Side-chain changes in a minibinder against a MazG domain

The target is a MazG nucleotide pyrophosphohydrolase domain-containing protein from Oscillospiraceae: METIEFDKQPIEKALEDWGAEITGINTLLGCCELLAGLAEEATELAQAALKMRRTLDKSNPTPMTTGDASRNLNEEFADVLLCAAVLGFDREEIARIIREKAARWSTRLEEGCDNV

The starting binder has 88 residues: MEIAREVLRFVEVQEGLNAYQKSHLIAHARVLIALDEAGDDAAFEQQLSRFEELVEFYLALSRSESNQAFYRELRALLRRVRREARAR

Co-folded model of the target and the binder:
Amino acid sequence: METIEFDKQPIEKALEDWGAEITGINTLLGCCELLAGLAEEATELAQAALKMRRTLDKSNPTPMTTGDASRNLNEEFADVLLCAAVLGFDREEIARIIREKAARWSTRLEEGCDNV
Amino acid sequence: MEIAREVLRFVEVQEGLNAYQKSHLIAHARVLIALDEAGDDAAFEQQLSRFEELVEFYLALSRSESNQAFYRELRALLRRVRREARAR
């Protein structure tokens, strides 16, 4: 019997559900064009992160709410993840790198906390 | 063109390859086979260039010697495809 799908990461499932379309896009565009698209989405993600920060630190001359900024941030993050899937980044290697960097970051924080 | 079918078989049997990369490579090989059968030489050339570019990208991304060897061999096969395409 299959386990309940609570174990699956929702992002991975969304990308799997659209795998055929993602592969189709990969065949229709050159990887240099796809890399340019990734750079564009990364720029938009950076802008979204800065806008979100402004809503939280109250340096906001604009009427954008924290809720609006959060939705925009999620949209730009999703665009980057989709571009990466279309490019075919090595998901297993990325996961390995994430684990390595998370461990290193955690170690630095433990040392910093001791220094108050 | 039989060499394009050889490319497809070569990709299909590779174990341990990233699933997204493998799916994309299979799709490229199938598109080349279809374009060859349709006789669309301009589209075939364009798609072959995309496939070659993709293989260079995945080779650059690869960290394991097994995957690097696979992508180098795939690159060599695509060079053979190009030579045969030019001969016709």

The binder's second and third helices, with neighbouring loops, meet two stretches of the target, roughly I22 to L35 and A85 to E93. Both offer side chains for packing and backbone groups for hydrogen bonding. All structures are predicted, and every verdict on binding is computed from them rather than measured.

Round 1. Four changes are made: Q to N at position 21, S to N at 23, F to I at 57 and L to Y at 61. Binder Q21 and S23 hydrogen-bond to the target's G88 backbone and T23, respectively. F57 lies against target C31, L35, L87 and F89, and L61 grazes F89. The variant ranks worse and is dropped. It has no reliable pose, and no single change can be blamed.

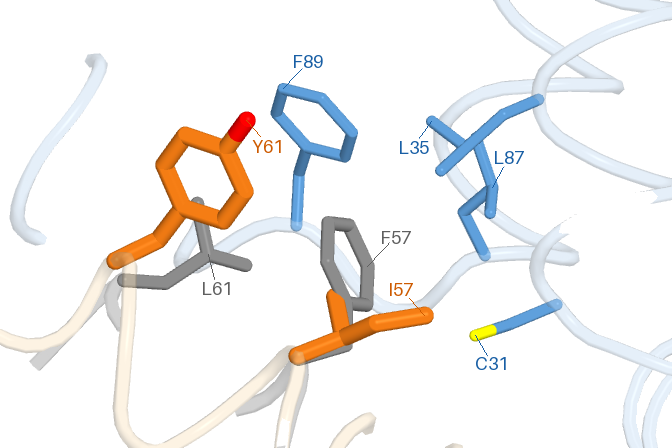
F to I at 57 and L to Y at 61, overlaid on the earlier pose near target C31, L35, L87 and F89, with old side chains gray, new ones orange and target residues blue. These views use one predicted model apiece and draw its polar contacts as dashes; the description keeps to bonds found in a majority of the models.

Round 2. The change is R to V at position 63, a loop residue resting against target E93. The ranking is about the same, so R63 stays. Valine also reaches E93, suggesting that this contact does not require a positive charge.

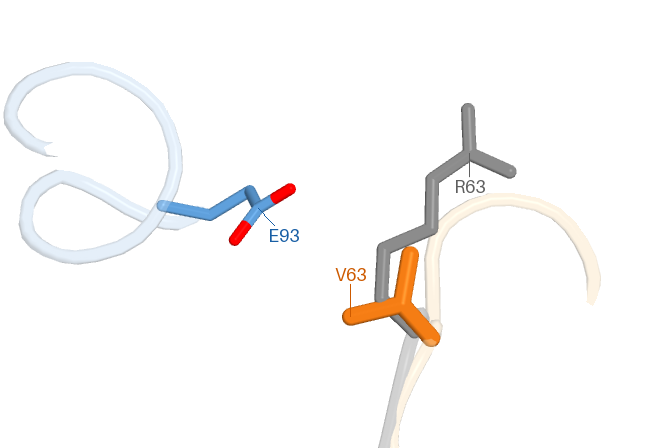
R to V at 63, with target E93.

Round 3. Y to R at position 20 replaces a helix 2 ring lying against target R91. The variant is a better predicted binder and becomes the working design. Arginine packs against target I22 but brings like charge near R91, while binder S23 and H24 lose hydrogen bonds to target T23 and A85, respectively. These contacts do not explain the gain.

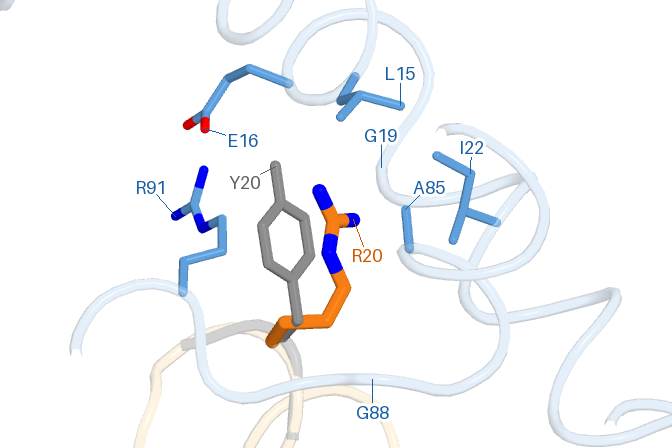
Y to R at 20, with target E16, I22, A85 and R91.

Round 4. R to K at position 50 alters a helix 3 residue that packs on target L28 and hydrogen-bonds to the T27 and L28 backbone. It comes out ahead in the prediction and is kept. Lysine retains the L28 bond and settles against target L29 and G30, although binder E53 loses its backbone hydrogen bonding. The smaller charged tip may fit this turn better.

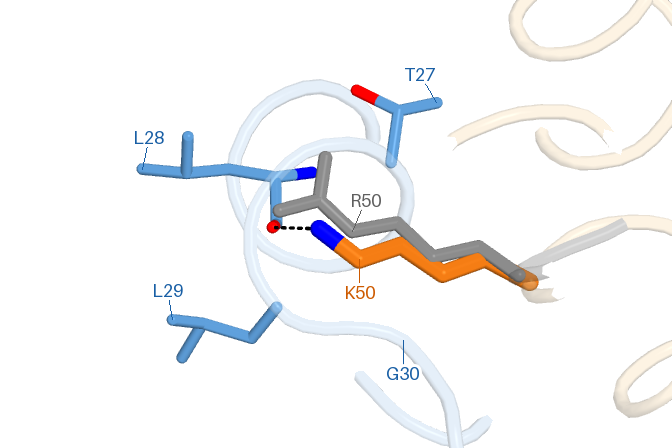
R to K at 50, with target T27 to G30.

Round 5. Q to N at position 21 now comes alone, at the helix 2 residue bonded to the target's G88 backbone. The variant ranks far worse and is discarded. No dependable pose emerges. Asparagine has the same amide on a chain one carbon shorter, so it probably cannot reach G88.

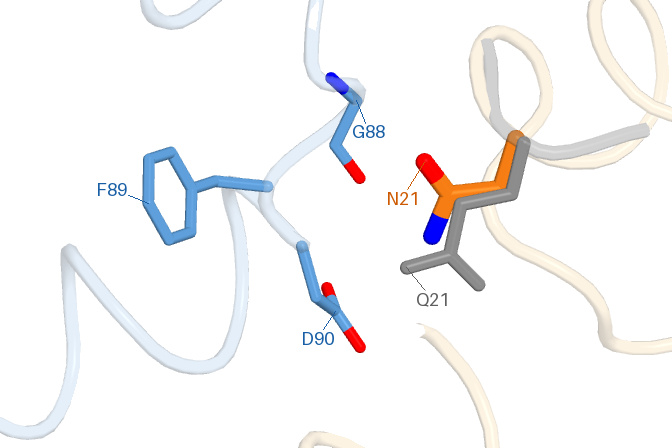
Q to N at 21, overlaid on the earlier pose beside target G88, F89 and D90.

Round 6. The change is H to Y at position 24, in helix 2. Histidine contacts target I22, T23 and N26, hydrogen-bonding to T23 and the V86 backbone. Predicted binding is essentially unchanged, and H24 remains. Tyrosine extends the packing to target V86, L87 and G88 and bonds to the A85 backbone, while binder R20 gains a salt bridge with target E12. The gains may simply offset histidine's lost bonds.

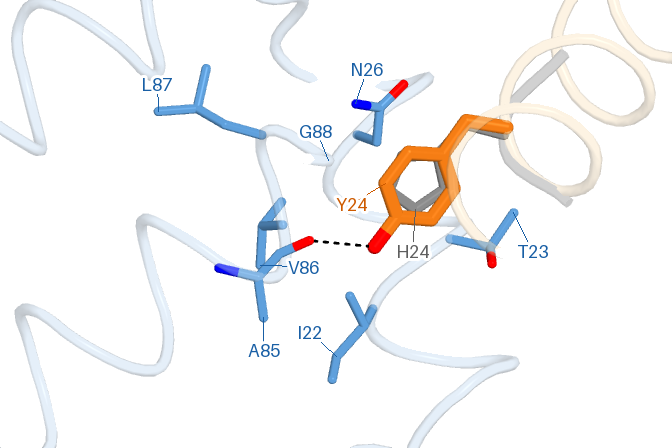
H to Y at 24, with target I22, T23, N26 and A85 to G88.

Round 7. R to Y at position 63 replaces an arginine that now forms a salt bridge with target E93 and sits near target R96. The two designs rank about level, so arginine is retained. Tyrosine keeps the packing on E93, and losing an attraction and a repulsion together may leave little net effect.

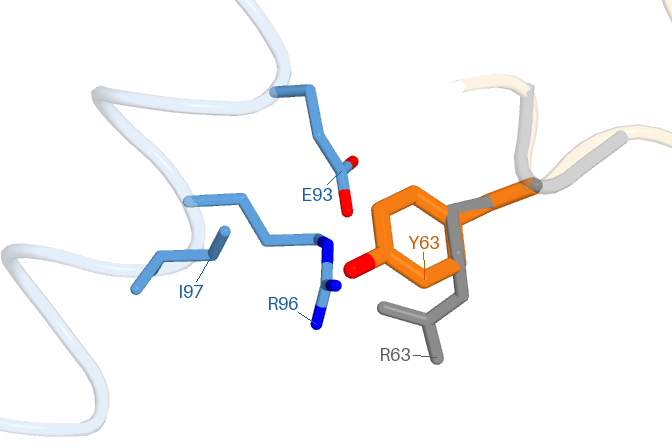
R to Y at 63, with target E93, R96 and I97.

Round 8. N to D at position 18 puts a negative charge on a loop residue that touches target D90. This is predicted to improve binding and is carried forward. Aspartate forms a salt bridge with target R91 and a hydrogen bond to its backbone, which apparently outweigh the like charge of D90.

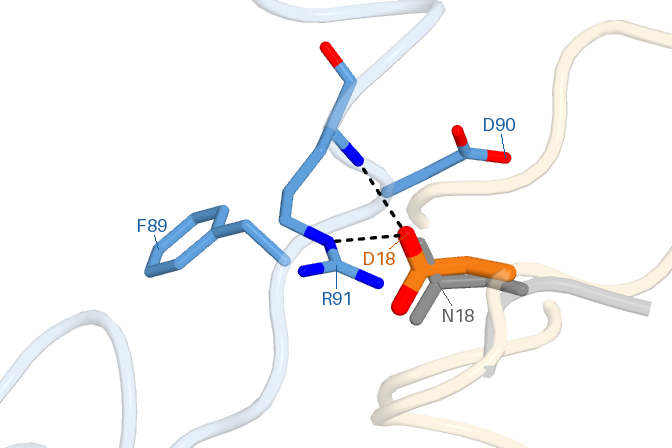
N to D at 18, with target F89, D90 and R91.

Round 9. H to Y at position 24 is repeated with D18 present, histidine still bonding to target T23 and V86. Again the ranking hardly moves, and the working design stands. Tyrosine makes the same trade as before, for wider packing and a bond to the target's A85 backbone.

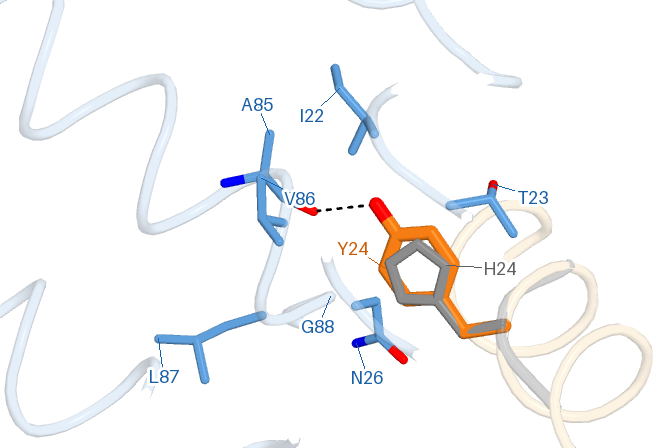
H to Y at 24, with target I22, T23, N26 and A85 to G88.

Round 10. The changes are R to D at position 5, S to T at 23, H to Y at 24 and L to M at 54. Binder R5 has no lasting target contact, S23 grazes target T23, H24 bonds as before, and L54 brushes target N26, C31 and L87. The combination ranks better, and all four are adopted. Y24 packs broadly again, flexible M54 lies against target G30 and C31, and positions 5 and 23 gain no contacts. Since tyrosine alone was neutral, methionine is a plausible contributor, but its effect is not isolated.

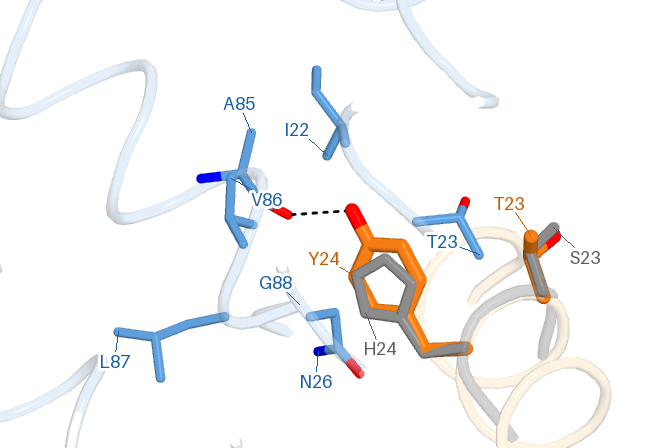
H to Y at 24 and S to T at 23, with target I22, T23, N26 and A85 to G88.

Round 11. This round combines A to V at position 4, E to D at 53 and F to L at 57. Binder A4 makes no steady contact, E53 skims target C31 and C32, and F57 packs against C31, L35 and L87. The result is a better predicted binder and the new working design. V4 and D53 add no contacts, L57 keeps C31 and L87, and binder Q21 now touches target D90. Leucine may suffice for this nonpolar patch, though the source of the gain is unclear.

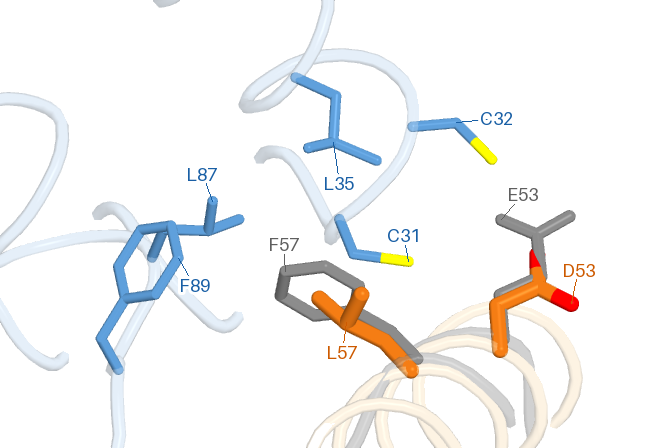
F to L at 57 and E to D at 53, with target C31, C32, L35 and L87.

Round 12. The changes are D to T at position 18, Y to I at 24, Q to D at 47 and M to N at 54. On the target, D18 pairs with R91, Y24 spans both stretches, Q47 bonds to the T27 backbone, and M54 covers G30 and C31. The variant falls far behind in the prediction and is set aside. T18 loses R91, I24 reaches only target T23 and N26, and D47 scarcely meets T27. N54 trades its packing for a bond to N26, and binder R20 loses its salt bridge to target E12. Any of these losses could contribute.

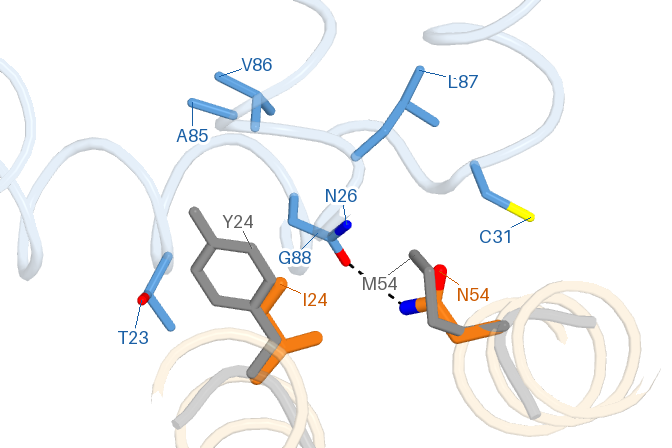
Y to I at 24 and M to N at 54, with target T23, N26, C31 and A85 to G88.

Round 13. Y to N at position 24 accompanies E to D at 37 and K to R at 50. Binder Y24 bridges the two stretches, E37 has no steady partner, and K50 holds target L28 to G30. This variant ranks far worse and is not kept. N24 touches only target N26, R50 gives up L29, and the R20 salt bridge to target E12 disappears. Losing the ring probably hurts, but arginine at 50 also trailed lysine earlier.

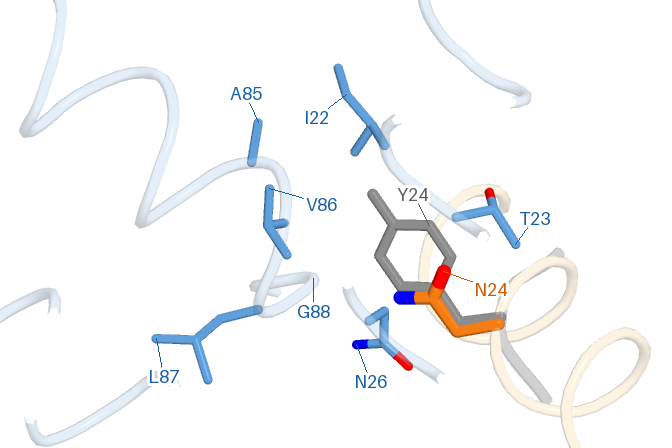
Y to N at 24, with target I22, T23, N26 and A85 to G88.

Round 14. The changes are R to W at position 20, T to E at 23, Y to F at 58 and R to E at 63. Binder R20 pairs with target E12 and packs on A85 and R91. Binder T23 grazes target T23, Y58 bonds to the target's L87 backbone, and R63 touches target E93. The set is predicted to impair binding severely and is dropped. The pose is uncertain, but phenylalanine lacks tyrosine's hydrogen-bonding hydroxyl, and E63 might repel E93.

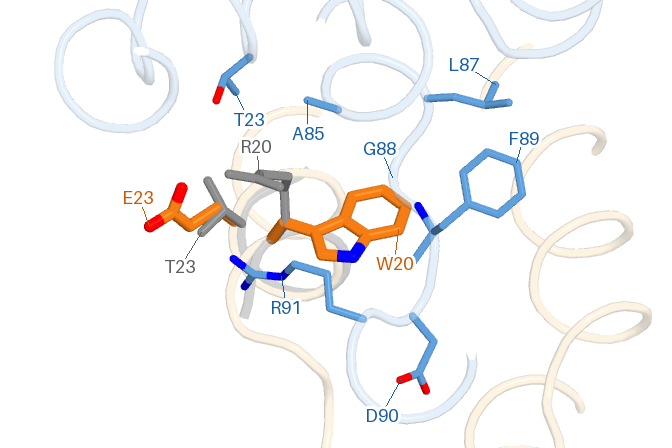
R to W at 20 and T to E at 23, overlaid on the earlier pose near target T23, A85 and L87 to R91.

Round 15. R to W at position 20 is made alone, replacing the partner of target E12. The variant is a poorer predicted binder, so R20 stays. Tryptophan packs against target L15, E16, G19 and R91 but cannot form the salt bridge. Both aromatics tried here trail arginine, suggesting that a flexible, positive side chain suits this spot.

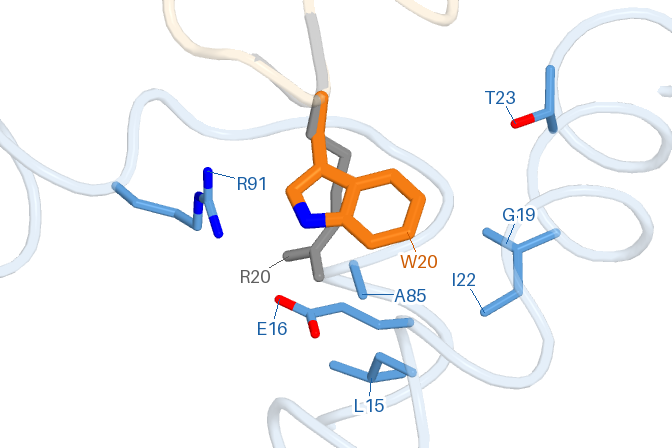
R to W at 20, with target L15, E16, G19 and R91.

Round 16. K to N at position 50 shortens the residue that bonds to the target's L28 backbone and packs on L29 and G30. It comes out far behind in the prediction and is discarded. Asparagine touches only G30, and the salt bridges of binder D18 and R20 also vanish. It probably lacks the reach that lets both lysine and arginine bond to L28.

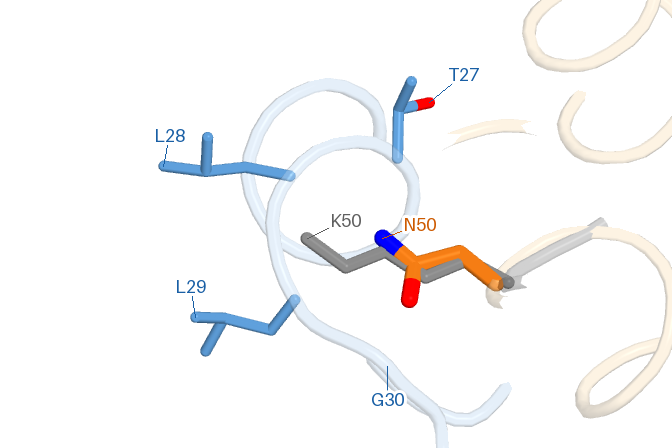
K to N at 50, with target T27 to G30.

The best design, from round 11, ranks far better than the start and has a confidently predicted interface: MEIVDEVLRFVEVQEGLDARQKTYLIAHARVLIALDEAGDDAAFEQQLSKFEDMVELYLALSRSESNQAFYRELRALLRRVRREARAR

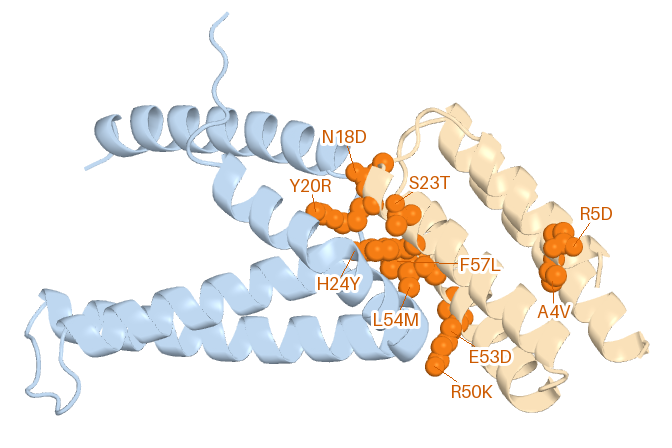
The final complex, with the target pale blue, the binder pale orange and side chains that differ from the start as orange spheres.

The predictions favor side chains long enough to hydrogen-bond to the target's backbone, most clearly binder Q21 at G88 and K50 at L28. Binder Q47 and Y58 likewise meet the backbone at T27 and L87, and H28 bonds to target N26, although none is tested alone. The favored charges are aspartate at binder position 18, facing target R91, and arginine at 20, within reach of target E12.

Between the target's two stretches, binder position 24 accepts histidine or tyrosine. Nonpolar M54, L57 and L61 cover target G30, C31, L87 and F89, with their individual contributions unresolved. Position 63 tolerates arginine, valine or tyrosine. The predictions disfavor shortening binder residue 21 or 50 to asparagine and placing an aromatic at 20. Removing the ring at 24 also looks risky, though that evidence comes only from combined changes.